A histidine, set in a loop just ahead of a helix, was the most distinctive residue of the site, offering a polar ring on a surface made largely of aliphatic side chains. It belonged to a RidA family protein from Actinomycetota, the target for a nanobody (VHH) of 121 residues. Nothing here was measured; every structure and every effect on binding was predicted.

The target sequence was: MNEIVVPAGIAPPAANYALGVVTTEATRWLHTAGVVATRPDGSVPPSIEEQARTVWNNVGAILEAAAMPIASVVNVTTYVVAGVHLAPVMAARDRFMDGHLAASTLVVVPALARPDWLVEISLVAAR

The starting nanobody was: EVQLVESGGGLVQPGGSLRLSCAASGFTFDSEYDYWVRQAPGKGLEWVSEINTDDGDTKYPDSVKGRFTISRDNAKNTLYLQMNSLRPEDTAVYYCAKLVILPSGRVLGYRGQGTLVTVSS

In silico complex, binder last:
Amino acid sequence: MNEIVVPAGIAPPAANYALGVVTTEATRWLHTAGVVATRPDGSVPPSIEEQARTVWNNVGAILEAAAMPIASVVNVTTYVVAGVHLAPVMAARDRFMDGHLAASTLVVVPALARPDWLVEISLVAAR
Amino acid sequence: EVQLVESGGGLVQPGGSLRLSCAASGFTFDSEYDYWVRQAPGKGLEWVSEINTDDGDTKYPDSVKGRFTISRDNAKNTLYLQMNSLRPEDTAVYYCAKLVILPSGRVLGYRGQGTLVTVSS
């Protein structure tokens, strides 16, 4: 069971995420690798908007292969390279999550392992 | 103490205009991105504009592009949202938000208490 924590006395989130998630009695855990915006043909789209959408499509394929529903996602870590707009990245997450809230960390980095990679996401799901 | 205070909301007819303001104070680090986000009844937060504070570049989702304009007055430390051609689906509480990127790369988000915009006949 996954439950959102709503602490008293601290500011509410400025985006669609939970400050914390408590997981109890989970029997199945998924930990993804860092997922980047490679398409099935190996290409990487040029824009941050297309890359963010592609990363979440790839995350969706991993969740499906593991038989883990979106509602089981408990933690998302997002790395974004400096200089790109953050709103499209958050919007792509929100669209994929369809109202589901997970714990979330966003970090701006100077670069990812390849120069054409603008965003990389890993996540944890538990049920 | 960090504060963001929105103002300028109200009741407006479809096709009308409003200008929202956000007064910022108490920030130790300047934000790198400023936002307007909105929350319609029963919905999550939806971003409606982004401005990069370094180069002034702006972004809008398709739902508001061409109708909404984000701007800043650095001298007044104030963020604005000009909303034109308003529709009933624009009814929401509007929040200004600032994203601060720490030297570590960690992103911290701040938002105000919001101002209500109602678009109705």

Residues were numbered sequentially along each chain, without an antibody numbering scheme. In the starting model, the histidine, target H85, formed hydrogen bonds with E50 and D57 of the binder's CDR2. The adjoining target helix, which included L86, A87 and M90, met binder Y33, Y35, W47 and L99. The binder's CDR3 paired its backbone with a target strand at L106 and V108, while framework residues L45 and R111 lay against the target loop running from A14 to N16. Each mutant was made from the running best, initially this design, and compared with it.

The first mutant changed K to L at position 59, in CDR2, where the lysine had formed a salt bridge with target E49 and rested against target H85. For the binder in complex with the target, this was predicted to be an affinity-enhancing change. The leucine gave up the salt bridge, kept the contact with H85 and reached target P88. Nonpolar packing on the proline ring was probably worth more than an ion pair competing with water. This mutant became the running best.

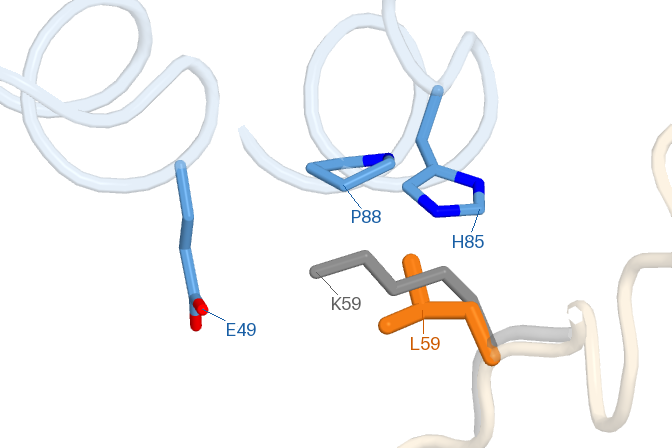
K to L at position 59, with the old side chain in gray, the new one in orange and target E49, H85 and P88 in blue. In every panel, a dashed line is a polar contact in that particular model; only those that persist from model to model count as bonds in the text.

The next edit was R to H at position 106, a CDR3 arginine that had only grazed target L106 and V107. With this edit, predicted binding held steady. The histidine settled against target V107, but the contact apparently added little, and the edit was not kept.

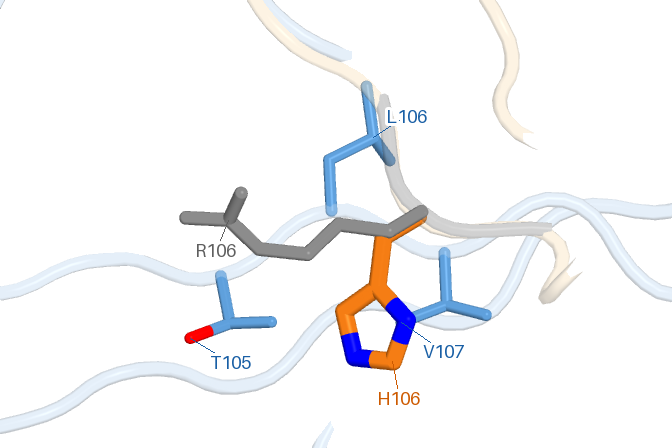
R to H at position 106, beside target T105, L106 and V107.

The edit G to L at position 105 replaced a CDR3 glycine whose backbone had been hydrogen-bonded to that of target V108. This mutant was expected to bind the target worse. The hydrogen bond survived, and both the leucine and binder V107 gained packing against target V108, so the contacts did not explain the decline. The loop may have needed a backbone shape that glycine adopts more easily than other residues. The glycine stayed.

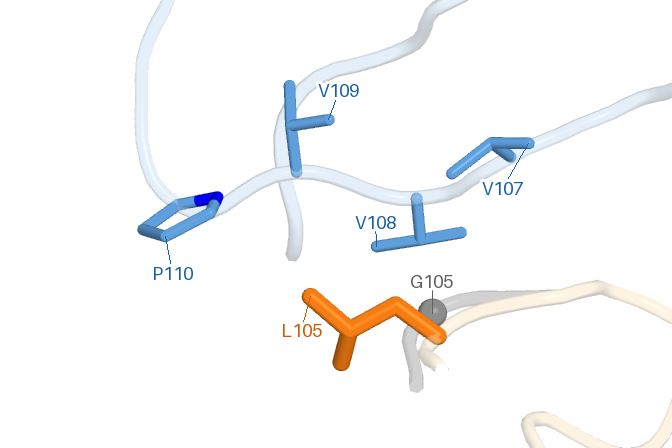
G to L at position 105, with target V107, V108, V109 and P110.

Farther along CDR3, G to I at position 109 put a branched side chain where glycine had lightly brushed target A14. In the modelled complex, this was an affinity-reducing change, and it was discarded. The isoleucine packed against A14, while binder L99 lost its contact with target M90. The added bulk may have displaced its neighbors or strained the loop.

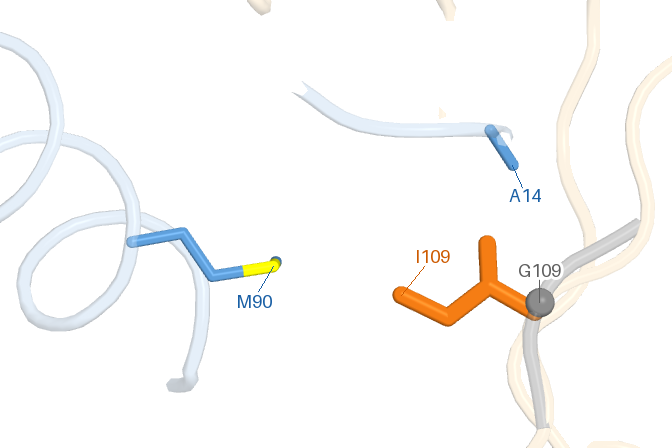
G to I at position 109, with target A14 and M90.

The edit Y to G at position 110 removed a CDR3 aromatic ring from a residue in only marginal contact with target A14. With this edit, computed binding weakened. The glycine remained at the fringe of A14, but binder L99 drew away from target L86 and M90. This suggested that the side chain at position 110 had supported the loop, helping other residues to meet the target. The running best kept its tyrosine.

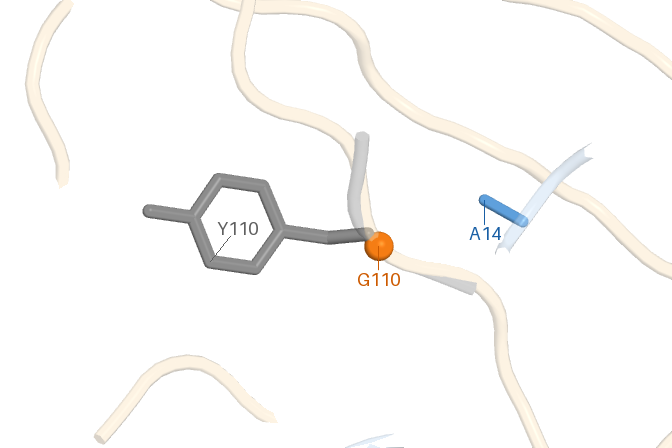
Y to G at position 110, near target A14.

Another mutant carried G to P at position 105, replacing the glycine that paired with the backbone of target V108. It was predicted to bind the target far worse and was set aside. The proline lost that hydrogen bond and merely skimmed target Y17, S104 and T105. Binder V107 lost both its backbone bond and its packing with target L106, and binder L99 left target M90. Proline has no amide hydrogen and restricts backbone rotation, either of which could have undone the pairing with the strand. Together with the leucine result, this pointed to a need for glycine's flexibility.

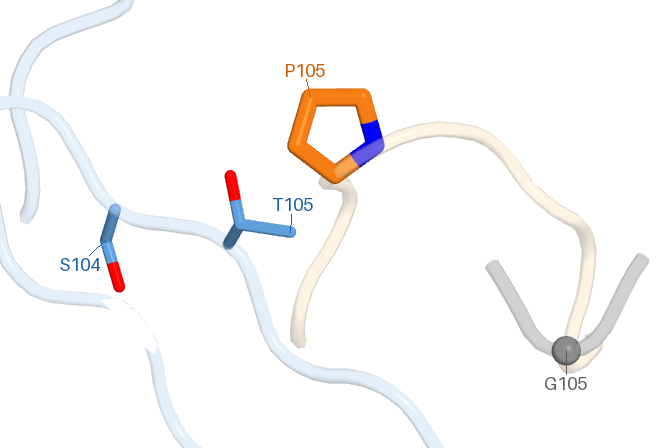
G to P at position 105, with the old binder laid onto the new pose near target S104 and T105.

The edit V to K at position 107 altered the CDR3 valine that had lain against target L106 and shared a backbone hydrogen bond with it. For the complex, this was computed to be a strongly affinity-reducing change. The mutant could not be placed reliably on the target, so its contacts were unknown. A long, charged side chain was plausibly a poor substitute for a compact, strand-favoring one beside a leucine. The valine was retained.

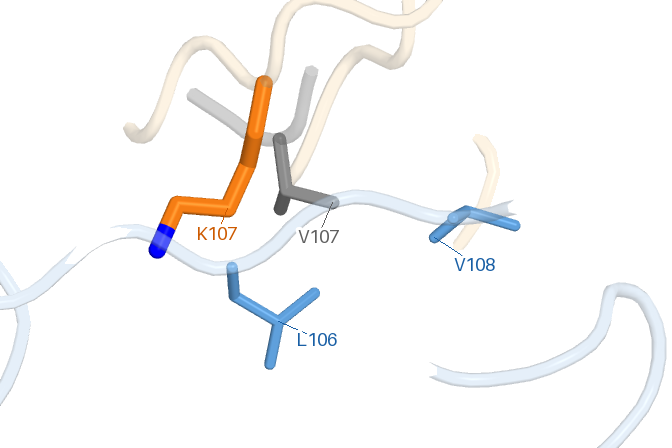
V to K at position 107, with target L106 and V108.

In the next mutant, G to Y at position 109 introduced an aromatic ring at the CDR3 glycine on the edge of target A14. With the tyrosine, modelled binding weakened, and the edit was dropped. The ring lay against target A14 and A15, while binder L99 again parted from target M90. Isoleucine and tyrosine had both added local contact at an overall cost, which suggested that the position had little tolerance for bulk.

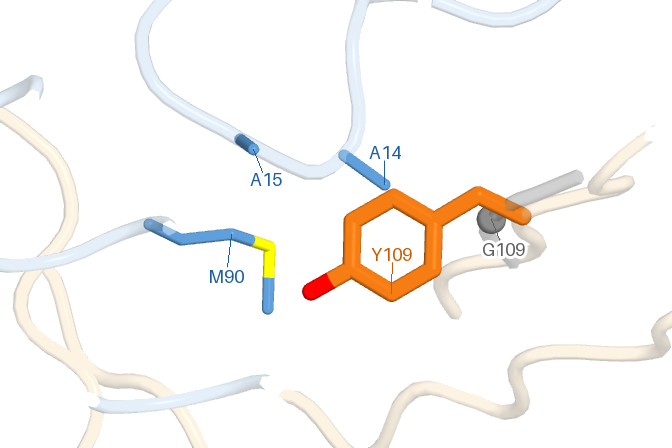
G to Y at position 109, with target A14, A15 and M90.

In CDR1, Y to H at position 35 replaced a tyrosine that had packed against A87 and M90 of the target helix. This mutant was expected to bind the target better. The histidine kept only the contact with A87, and binder L99 also lost its packing on M90, so the contacts offered no clear reason for the gain. A smaller ring may simply have fitted more comfortably against the helix. The result also showed that losing contact with M90 did not always make a design worse. The edit joined L59 in the running best.

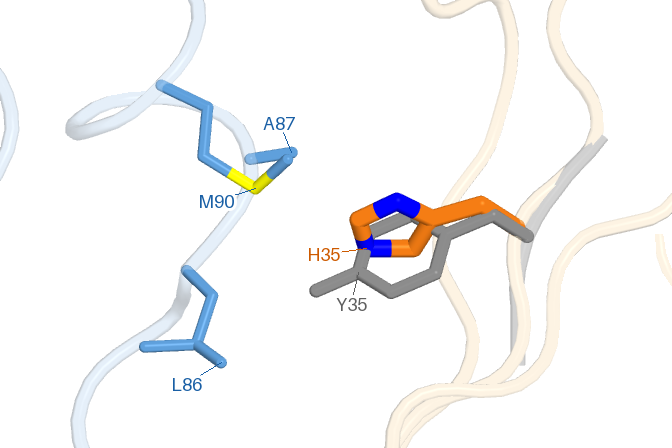
Y to H at position 35, facing target L86, A87 and M90.

The edit Y to I at position 110 returned to the CDR3 tyrosine that scarcely reached target A14. In the predicted complex, this was an affinity-neutral change. The isoleucine made similarly faint contact, and binder V107 gained packing against target L86. Since isoleucine was tolerated where glycine had not been, the position seemed to need a substantial side chain, though not necessarily an aromatic one. The running best was unchanged.

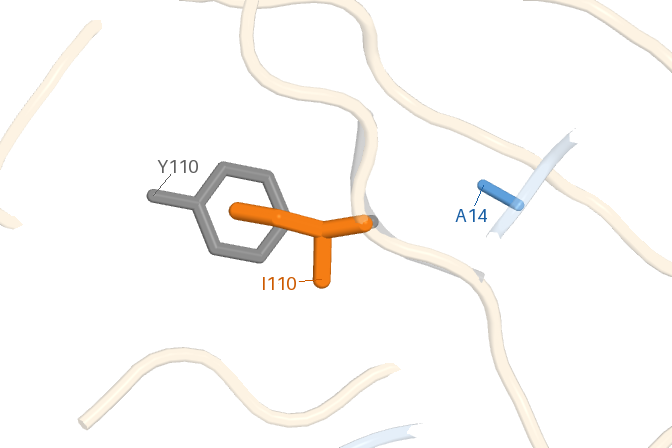
Y to I at position 110, near target A14.

The edit D to K at position 54 reversed the charge of a CDR2 residue that had no persistent contact with the target. With the reversal, computed binding stayed about level. The lysine found no steady partner either, and probably lay too far from the target for its charge to matter. It was not carried forward.

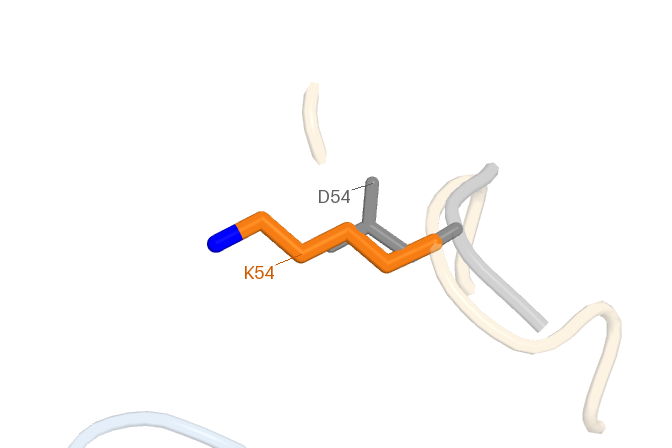
D to K at position 54, with no target residue close enough to be drawn.

The edit Y to F at position 33 removed the hydroxyl from a CDR1 tyrosine that had hydrogen-bonded to the backbone of target V84 and leaned on target L86. The mutant was predicted to bind the target worse. The phenylalanine packed against target H85 and L86, and binder V107 also reached L86, but the hydrogen bond was gone. The extra nonpolar contact apparently could not replace that polar anchor, and the tyrosine stayed.

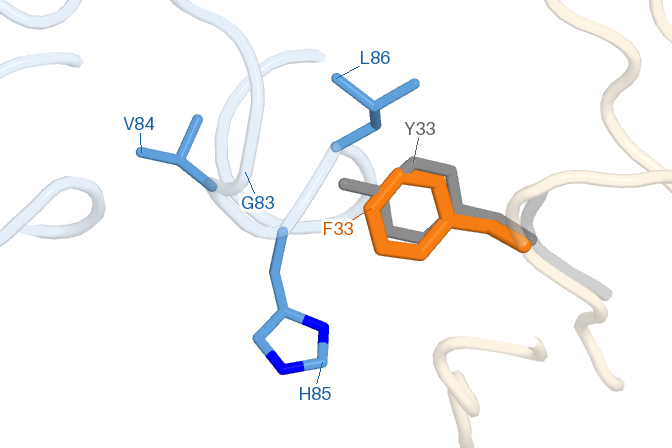
Y to F at position 33, with target G83, V84, H85 and L86.

In CDR3, L to F at position 99 enlarged a leucine that, in the running best, only brushed target L86 and M90. For the modelled complex, this was an affinity-enhancing change. The phenylalanine packed against target A14, L86 and M90, although binder W47 lost contact with target A91. The larger ring probably filled a nonpolar space between the target's loop and helix that leucine had left partly empty. This mutant, carrying H35, L59 and F99, became the running best.

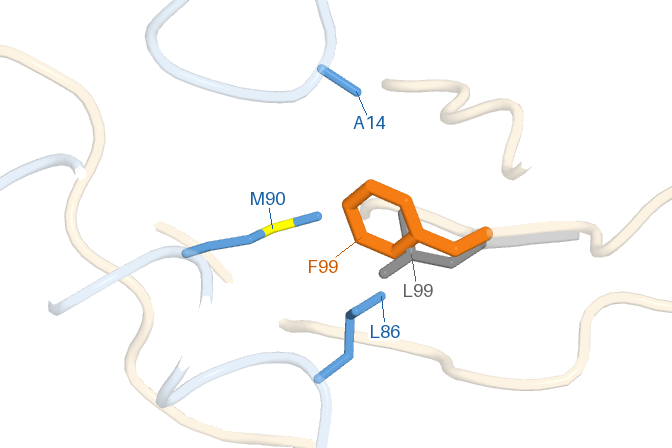
L to F at position 99, among target A14, L86 and M90.

The edit R to H at position 106 was then made on this new background, where the arginine still made only glancing contact with target L106 and V107. With it, predicted binding again held steady. The histidine rested on target V107 as before, reinforcing the impression that this side chain contributed little. The arginine remained.

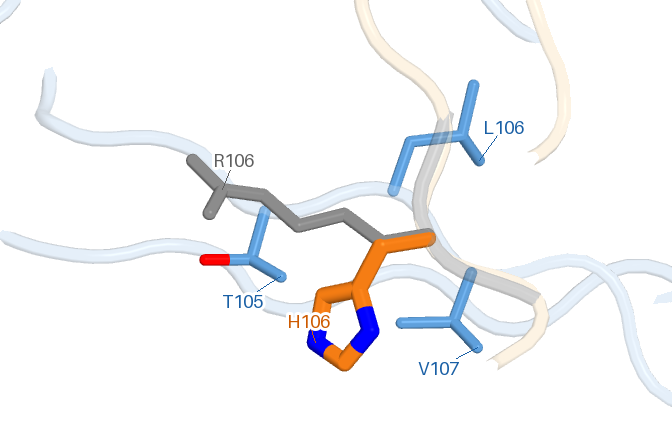
R to H at position 106, alongside target T105, L106 and V107.

The edit F to S at position 29 replaced a CDR1 phenylalanine that had made no lasting contact with the target. The mutant was expected to bind about as well as the running best. The serine also stayed clear of the target, which probably accounted for the neutral result, and the edit was not adopted.

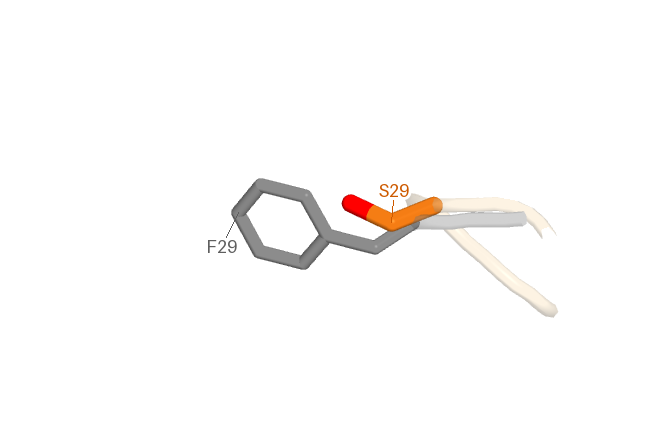
F to S at position 29, with no target residue near enough to be shown.

The best design overall combined K to L at position 59, Y to H at position 35 and L to F at position 99. It was predicted to bind far better than the starting nanobody, and its interface was modelled with confidence.

Its sequence was: EVQLVESGGGLVQPGGSLRLSCAASGFTFDSEYDHWVRQAPGKGLEWVSEINTDDGDTLYPDSVKGRFTISRDNAKNTLYLQMNSLRPEDTAVYYCAKFVILPSGRVLGYRGQGTLVTVSS

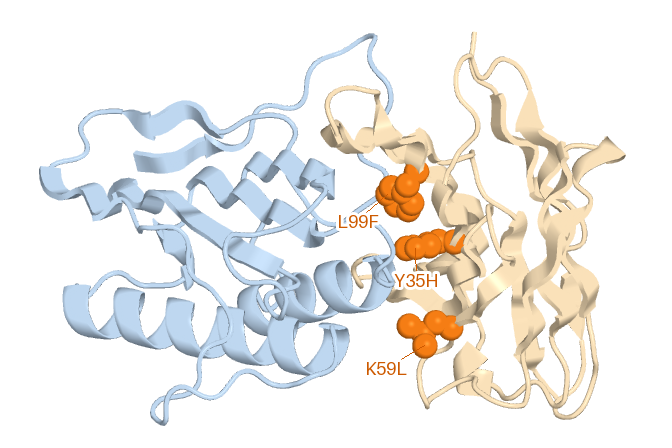
The whole final complex, with the target in pale blue, the binder in pale orange and the side chains that differ from the start as orange spheres.

The predictions favored a binder that combined polar anchors with closely fitted nonpolar packing. Around target H85 and the helix, that meant a tyrosine at binder position 33 to bond with the backbone of target V84, histidine over tyrosine at 35 against target A87, leucine at 59 against target H85 and P88, and phenylalanine at 99 spanning target A14, L86 and M90. Binder E50 and D57 supplied hydrogen bonds to H85, and binder L45, W47, I101 and R111 added packing, although none of these was tested by an edit.

Along the target strand, the predictions favored intact backbone pairing, with glycine at binder position 105 and valine at 107, supported by glycine at 109 and a sizeable side chain at 110. They weighed most heavily against proline at 105 and lysine at 107, and also against leucine at 105, bulk at 109, glycine at 110 and loss of the hydroxyl at 33. The edits tried at binder positions 29, 54 and 106 made little predicted difference.